# Side-chain swaps in a minibinder against RimM

The target was ribosome maturation factor RimM from Chloroflexota.

Target sequence: MSNQNTVSSEFDQQQTGSPQSGEPVYLAVGRIGKPHGLNGEAILYLLTDFPERLKAGKTVYAGKTYQKLTLQSVRTHNRGLIVKYKNHDTTEMIDKFKNEYLYVLAENLPPLPEGEYYHHELLGMQVFDKNEHYYGLVTEILETGANDVYVVKLDDKEELVPALKENLINIDVKNKRMVIKPLTYYD

Starting binder sequence: NAEIDAARAQLEEIGRNPRHLRRNVRRMVEDHPGLSQEEQIAAAREVLGGDMTLFDLVAALIIRTIRELNGERPPFSAEEAQWRDRRSVVAN

Backbone model:
Amino acid sequence: MSNQNTVSSEFDQQQTGSPQSGEPVYLAVGRIGKPHGLNGEAILYLLTDFPERLKAGKTVYAGKTYQKLTLQSVRTHNRGLIVKYKNHDTTEMIDKFKNEYLYVLAENLPPLPEGEYYHHELLGMQVFDKNEHYYGLVTEILETGANDVYVVKLDDKEELVPALKENLINIDVKNKRMVIKPLTYYD
Amino acid sequence: NAEIDAARAQLEEIGRNPRHLRRNVRRMVEDHPGLSQEEQIAAAREVLGGDMTLFDLVAALIIRTIRELNGERPPFSAEEAQWRDRRSVVAN
């Protein structure tokens, strides 16, 4: 049972594999770039919609081993952020993380307003209609520039579910269960 | 532009009879290799936007079809796209 942590093709396969209860879920917030200056700062190229969460004192995790780090300072830069990590005071100490991902734990993310969901909450959801017909798991979220569309897959069968309140009766993040209006069959 | 007008005509037929949706959207995409993804989605919004569910399905199928026909990987890594700290909004 793997997730993005293993850098397998799980964004390709394990994108469908939600972690088991009790296992950490790491979400990439950026990619660590080259060192900046001589005092252990490095560029961080952002992958998060929520860069304001990256503040001094926050716990983050770096690289393939999810090495625990504490942010010491964060400031804006034209290509992302410039970040200093506690106890990483030299170029040599931070250079080993160059091109590695920086992560946060999903369990530490703040709640979103009703009607908004993190991708990691939606991926791997079981999808039913109100008649308990099972459509499969959410395997992808298509960002069209308009409304998102969820790809729901069961064996060889695939359905597309627009993220509209008229189609989505209930989303239960705790139980990883989505209930939709029965699909209109266009094929 | 004649190519955009031809795509609009195909979208109008899809709107009148949305059967075989995947096949008909694929055909439209294949018929117009000179139109960008953005142009085709914009045309679909114009023609089908009165039925938001149908429009969203067609937009998704345009993206999926273009990706498939081009054998494309996105310019960003798949890991970055799928497990980023991102949100999805369920629209009204």
């Amino acid at each position: 049972m793997s997730n993005q942590n293993t850098v397998s093709s799980e964004f390709d396969q394990q994108q469908t594999g939600s972690p088991q209860s009790g296992e950490p879920v790491y979400l990439a917030v950026g990619r660590i770039g080259k060192p900046h200056g001589l005092n252990g700062e490095a560029i961080l190229y952002l992958l998060t919609d929520f860069p304001e969460r990256l503040k001094a004192g926050k716990t983050v995790y770096a690289g393939k081993t999810y090495q625990k780090l504490t942010l010491q300072s964060v400031r804006t830069h034209n290509r992302g952020l410039i970040v200093k990590y506690k106890n990483h005071d030299t170029t040599e100490m931070i250079d080993k993380f160059k091109n590695e991902y920086l992560y946060v734990l999903a369990e530490n993310l703040p709640p979103l307003p009703e009607g908004e969901y993190y991708h990691h909450e939606l991926l791997g959801m079981q999808v039913f209609d109100k008649n308990e017909h099972y459509y499969g798991l959410v395997t992808e979220i298509l960002e069209t520039g308009a409304n998102d569309v969820y790809v729901v897959k069961l064996d060889d069968k695939e359905e597309l579910v627009p993220a509209l309140k008229e189609n989505l009766i209930n989303i239960d993040v705790k139980n990883k269960r989505m209930v939709i209006k029965p699909l209109t069959y266009y094929d | 532009n004649a190519e955009i007008d031809a795509a609009r005509a195909q979208l109008e037929e899809i709107g009148r009879n949305p059967r075989h949706l995947r096949r008909n959207v694929r055909r439209m995409v294949e018929d117009h290799p000179g139109l960008s993804q953005e142009e085709q989605i914009a045309a679909a919004r114009e023609v089908l936007g009165g039925d938001m569910t149908l429009f969203d399905l067609v937009a998704a199928l345009i993206i999926r079809t273009i990706r498939e026909l081009n054998g494309e990987r996105p310019p960003f890594s798949a890991e970055e796209a799928q497990w980023r700290d991102r949100r999805s909004v369920v629209a009204n």

All structures and binding effects were predicted from computer-generated interfaces, and none was measured.

## P18I and N92W

The loop swaps P18I and N92W were predicted to leave binding about the same. Isoleucine lay against target Y185, where proline had met Y186, and the terminal tryptophan only grazed target K165, as asparagine had. The starting design remained the parent sequence.

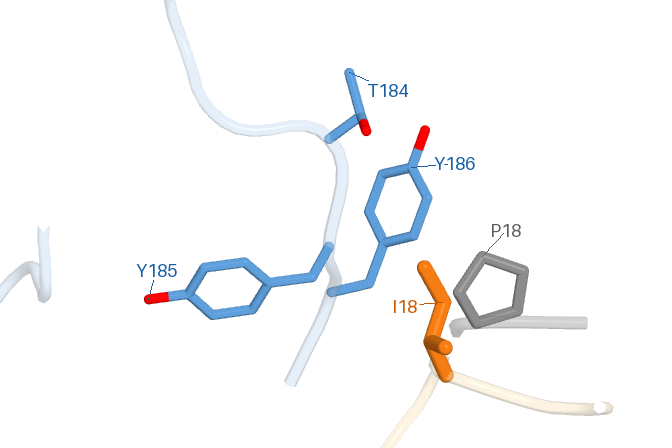
P18I beside target T184, Y185 and Y186, with the old side chain gray, the new one orange and target residues blue. The close-ups each come from a single predicted structure, whose polar contacts are dashed; only those that persist from model to model count as bonds in the text.

## A78L and R86K

With A78L and R86K, the binder was predicted to bind more tightly. Loop residue A78 had no steady partner, whereas leucine reached target F11, L123, G124, L137 and T139 and formed a backbone hydrogen bond with T139. Lysine kept arginine's salt bridges to target D49 and E143. The new hydrophobic packing seemed the likelier cause, although neither swap was tested alone. This variant became the parent sequence.

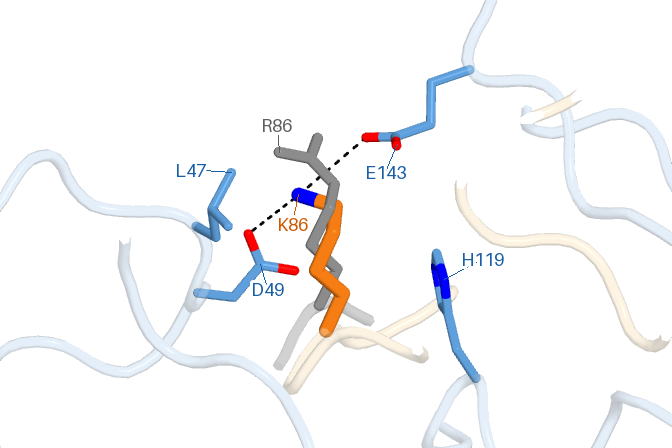
R86K with target D49, H119 and E143.

## H20G, D56L, L57Q and K86R

Together, H20G, D56L, L57Q and K86R were predicted to be harmless. In binder helix 4, L56 traded hydrogen bonds to target T144 and N147 for packing against P162 and L164. Q57 did roughly the reverse, shedding hydrophobic contacts but bonding to the backbone of target L160. These changes may have offset each other, while the other swaps altered little. The parent sequence was kept.

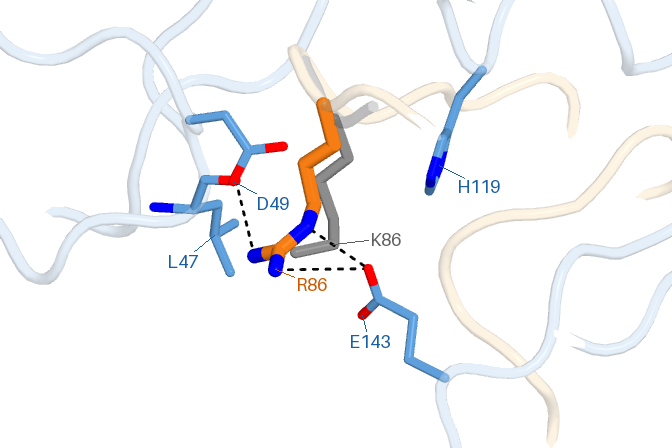
K86R with target D49, H119 and E143.

## L21Y, L54I, D85I and S88I

The variant carrying L21Y, L54I, D85I and S88I was predicted to bind far more weakly and was dropped. In the binder's strand, S88 had hydrogen-bonded to target D148 and Y150. Isoleucine, lacking a hydroxyl, instead leaned on H119 and L122, plausibly a costly exchange. I85 found hydrophobic neighbours but lost hydrogen bonds to target A28 and T48. Y21 met target Y185, and position 54 stayed off the interface.

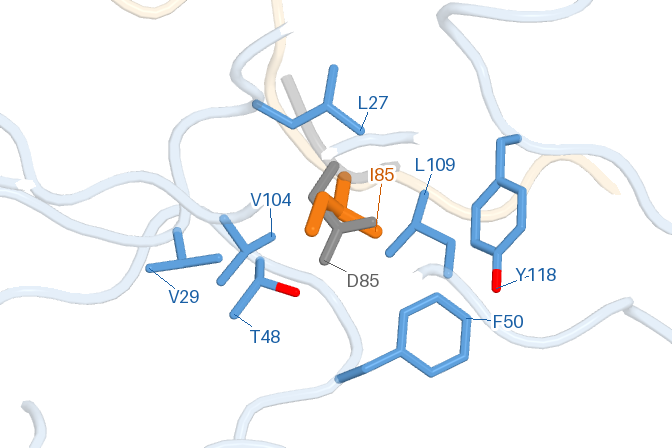
D85I among target L27, T48, F50, L109 and Y118.

## E79L, E80S, Q82I and W83D

E79L, E80S, Q82I and W83D, all in the binder's long loop, were predicted to be harmful as a set. D83 retained the backbone bond to target A28 but lost tryptophan's packing against G17, H120 and L123, and I82 let go of target Y101. Positions 79 and 80 had no lasting contacts before or after, so the lost packing probably mattered most. The parent sequence stood.

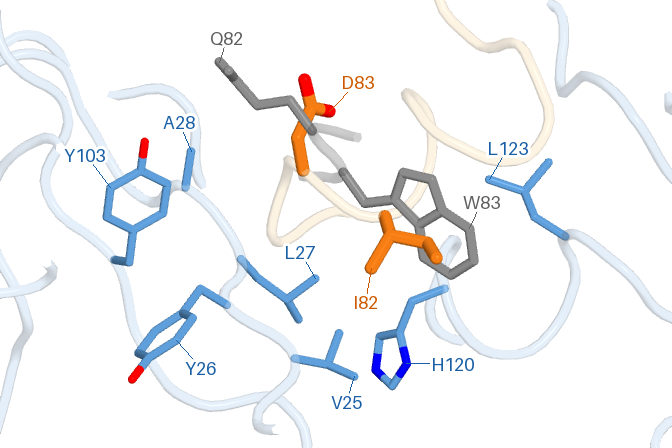
W83D and Q82I near target L27, A28, H120 and L123.

## R45K, D56N, F76I and L78F

Combining R45K, D56N, F76I and L78F weakened predicted binding, and none was kept. F78 lost leucine's contacts with target F11 and L137 and the backbone bond to T139, while binder W83 slipped off target H120 and L123. The rigid ring may have fitted this patch less well. N56 preserved aspartate's hydrogen bonds, and positions 45 and 76 gave up only glancing contacts.

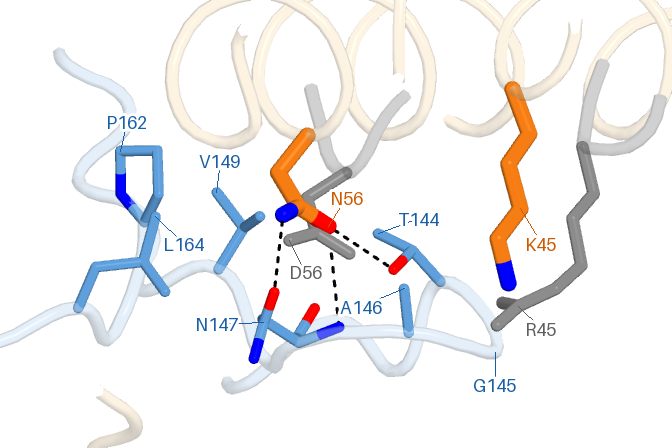
D56N and R45K near target T144, A146, N147 and P162.

## T53W, R64K, F76Q and W83L

T53W, R64K, F76Q and W83L were jointly predicted to be advantageous. In helix 4, threonine had rested against target Y185, while the larger W53 spread across P162, N167 and L183. K64 kept the salt bridge to target E158, and Q76 only brushed the target's N-terminal region. L83 held the backbone bond to target A28 and settled against L27. New packing at 53 or 83 could explain the gain, but neither was isolated. All four swaps entered the parent sequence.

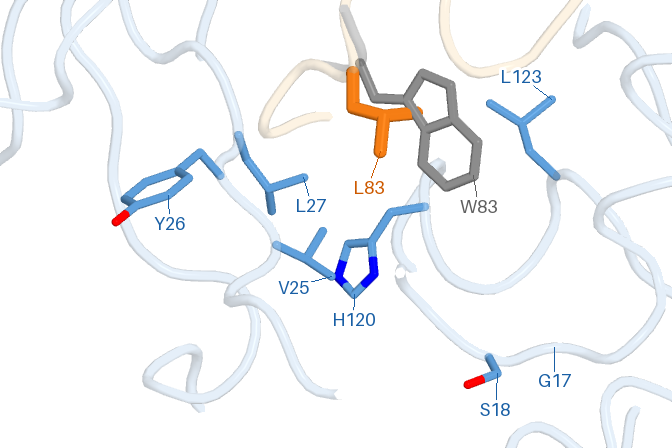
W83L with target G17, L27, H120 and L123.

## H20V, K64Y, R73Q and Q76S

The swaps H20V, K64Y, R73Q and Q76S were predicted to be severely damaging and were discarded. Y64 could hydrogen-bond to target E158, but lost the salt bridge and the contact with L142. Lysine's aliphatic stem and charged tip probably suited that pair better. V20 also lost the backbone bond to target Y186, whereas positions 73 and 76 had little contact to lose.

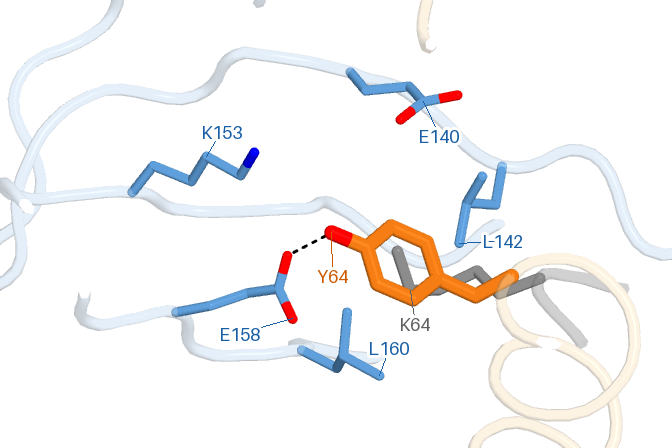
K64Y with target E140, L142 and E158.

## P18K, Q76N, S77V and R87V

With P18K, Q76N, S77V and R87V, the binder was predicted to bind more weakly. Strand residue R87 had formed a salt bridge with target E116 and bonded through its backbone to D49. Valine lost both, and its packing against target F50, L112 and Y118 may not have compensated. K18 loosened its hold on target Y186, V77 shifted from target E10 to L123, and N76 found no partner. The parent sequence was unchanged.

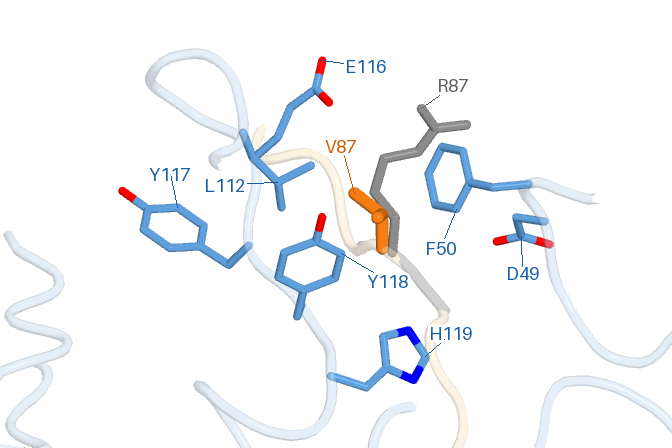
R87V among target D49, F50, L112, E116 and Y118.

## I41Y and F55D

The pair I41Y and F55D was predicted to be very harmful and was rejected. Y41, in helix 3, gained packing and a hydrogen bond at target T144, but D55, in helix 4, lost phenylalanine's contact with target A146. Binder residues 18, 20 and 21 also disengaged from target Y186 and D187. Replacing an aromatic ring with a charge may have disturbed how the helices sat, though the local contacts hardly explained so large a drop.

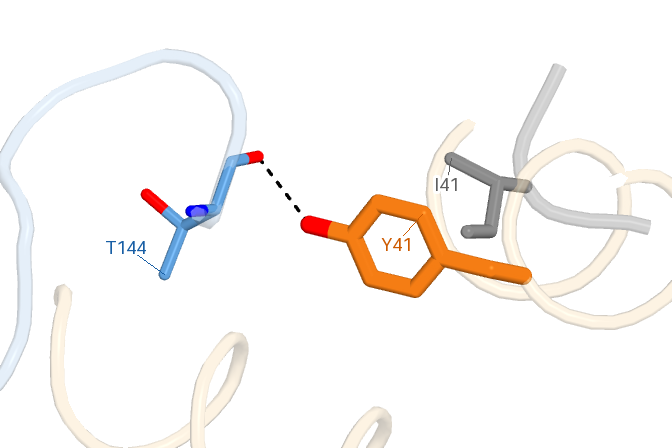
I41Y beside target T144, with the old binder laid onto the new pose.

## P74L, D85E, K86E and V90A

For P74L, D85E, K86E and V90A, the prediction was weaker binding. E86 lost the salt bridges to target D49 and E143 and put a like charge near E143. A90 no longer reached target Y117, L164 or L168. Either loss could have outweighed the salt bridge that E85 gained with target R53. Position 74 still only skimmed target E140. The parent sequence was retained.

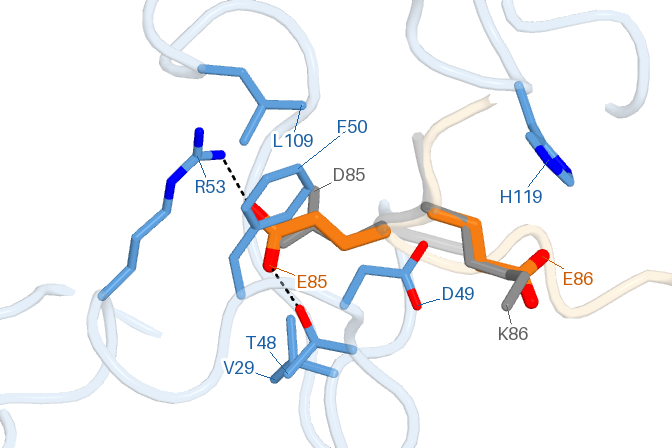
D85E and K86E with target T48, D49, R53 and H119.

## W53T, D56L, D85L and K86R

W53T, D56L, D85L and K86R were predicted to be tolerated, without a gain, and were not adopted. L85 gave up aspartate's side-chain bond to target T48 but kept the backbone bonds and nestled among L27, V29, F50, L109 and Y118. T53 exchanged tryptophan's packing for a hydrogen bond to target E166, while L56 added contacts with target T144 and L164. R86 held the existing salt bridges. Gains and losses may have balanced.

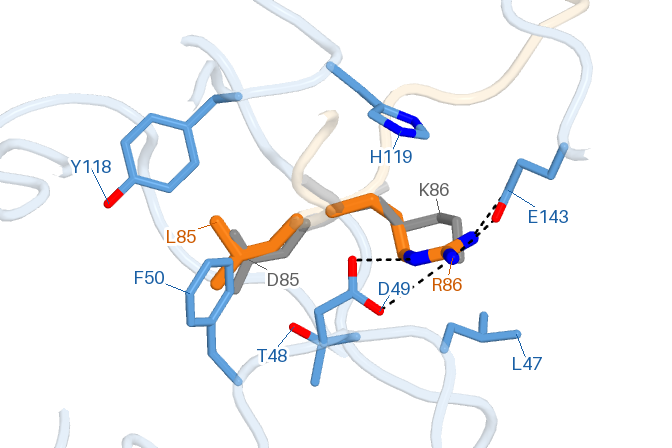
D85L and K86R with target T48, D49, F50, Y118 and E143.

## D56L, Q76N, Q82P and D85L

A variant with D56L, Q76N, Q82P and D85L was predicted to bind about as tightly as the parent sequence, which stayed in place. Both leucines again replaced side-chain hydrogen bonds with nonpolar contacts. N76 bonded to target H119 and P82 reached target Y103, but binder L78 lost target F11 and Q14, perhaps cancelling any benefit.

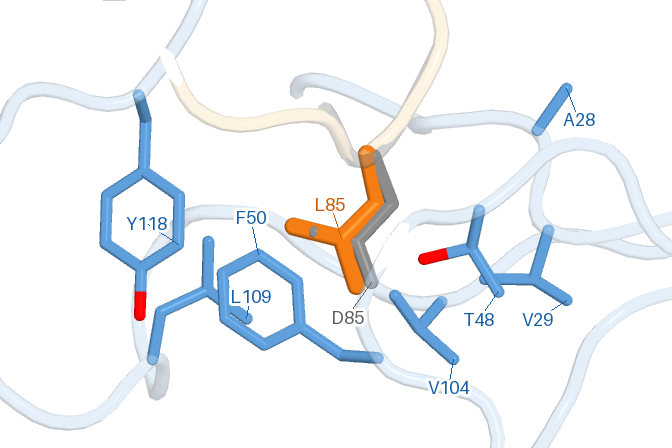
D85L among target V29, F50, L109 and Y118.

## R22E, L57K, E80D and D85L

Introducing R22E, L57K, E80D and D85L made little difference to predicted binding, so the parent sequence remained. E22 lost arginine's salt bridges to target E158 and D187, and K57 kept target P162 but lost L160. D80 stayed free, and L85 occupied the same hydrophobic patch. Either the lost contacts contributed little or packing elsewhere made up for them.

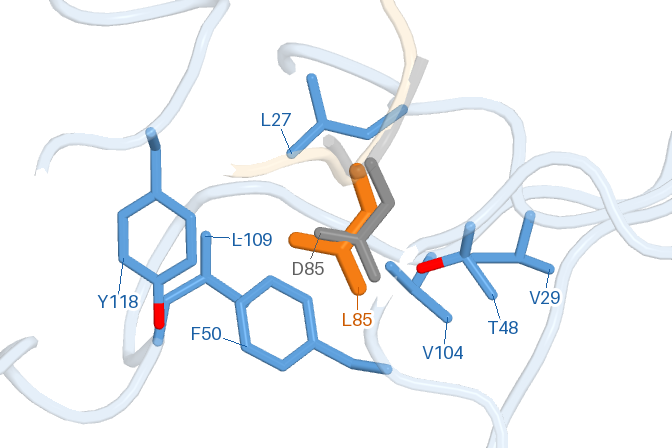
D85L with target L27, V29, T48 and F50.

## R19E, L21E, K64R and S88M

R19E, L21E, K64R and S88M yielded a variant predicted to bind much more weakly. M88 lost the hydrogen bonds to target D148 and Y150 and the backbone pairing with Y117, lying against F50 instead. This suggested that methionine could not fit serine's site. E19 and E21 made only marginal contact with the target's tail, with position 21 losing its bond to D187. R64 added a salt bridge to target E140. These swaps were left behind.

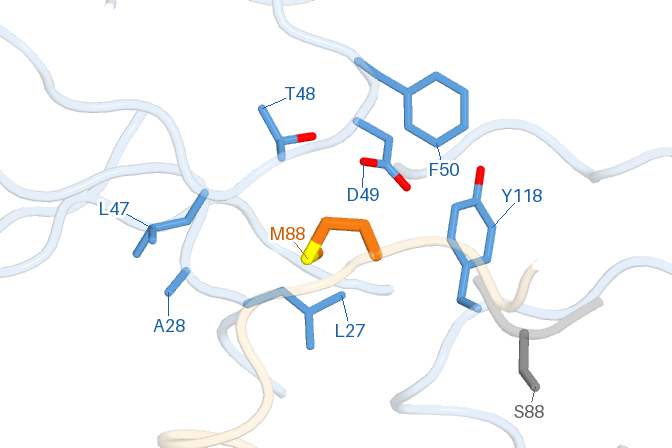
S88M near target D49, F50 and Y118, with the old binder laid onto the new pose.

## What RimM wants from a binder

The best design carried A78L and R86K together with T53W, R64K, F76Q and W83L, and was predicted to bind far more tightly than the start.

Final sequence: NAEIDAARAQLEEIGRNPRHLRRNVRRMVEDHPGLSQEEQIAAAREVLGGDMWLFDLVAALIIKTIRELNGERPPQSLEEAQLRDKRSVVAN

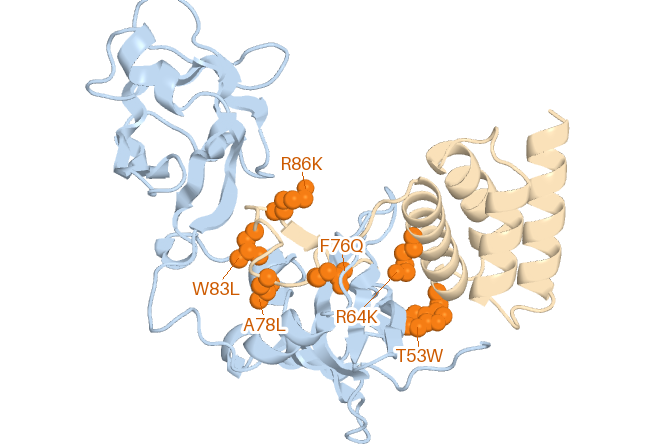
The final complex, with the target pale blue, the binder pale orange and side chains that differ from the start as orange spheres.

The predictions favored an extended binder segment, residues 83 to 91, whose backbone paired with target A28, D49, G115, Y117, H119, A163 and K165. Because swaps always came in groups, individual preferences remained inferences. Position 88 appeared to need a small hydroxyl side chain for target D148 and Y150. Lysine or arginine suited 86, between target D49 and E143, and arginine suited 87, beside target E116. Valine at 90 and leucine at 78 supplied hydrophobic packing, as did leucine or tryptophan at 83. Position 85 accepted aspartate or leucine with its backbone bonds intact.

Along helix 4, the predictions favored a positive side chain at 64, facing target L142 and E158, and retention of phenylalanine at 55. Tryptophan fitted at 53 without being indispensable, while 56 and 57 allowed both polar and nonpolar residues.

The swaps to avoid, going by the largest predicted losses, were bulky hydrophobic residues at 88, tyrosine at 64 and the I41Y and F55D pair. Acidic residues at 83 or 86, phenylalanine at 78, valine at 87 and alanine at 90 also accompanied weaker predicted binding.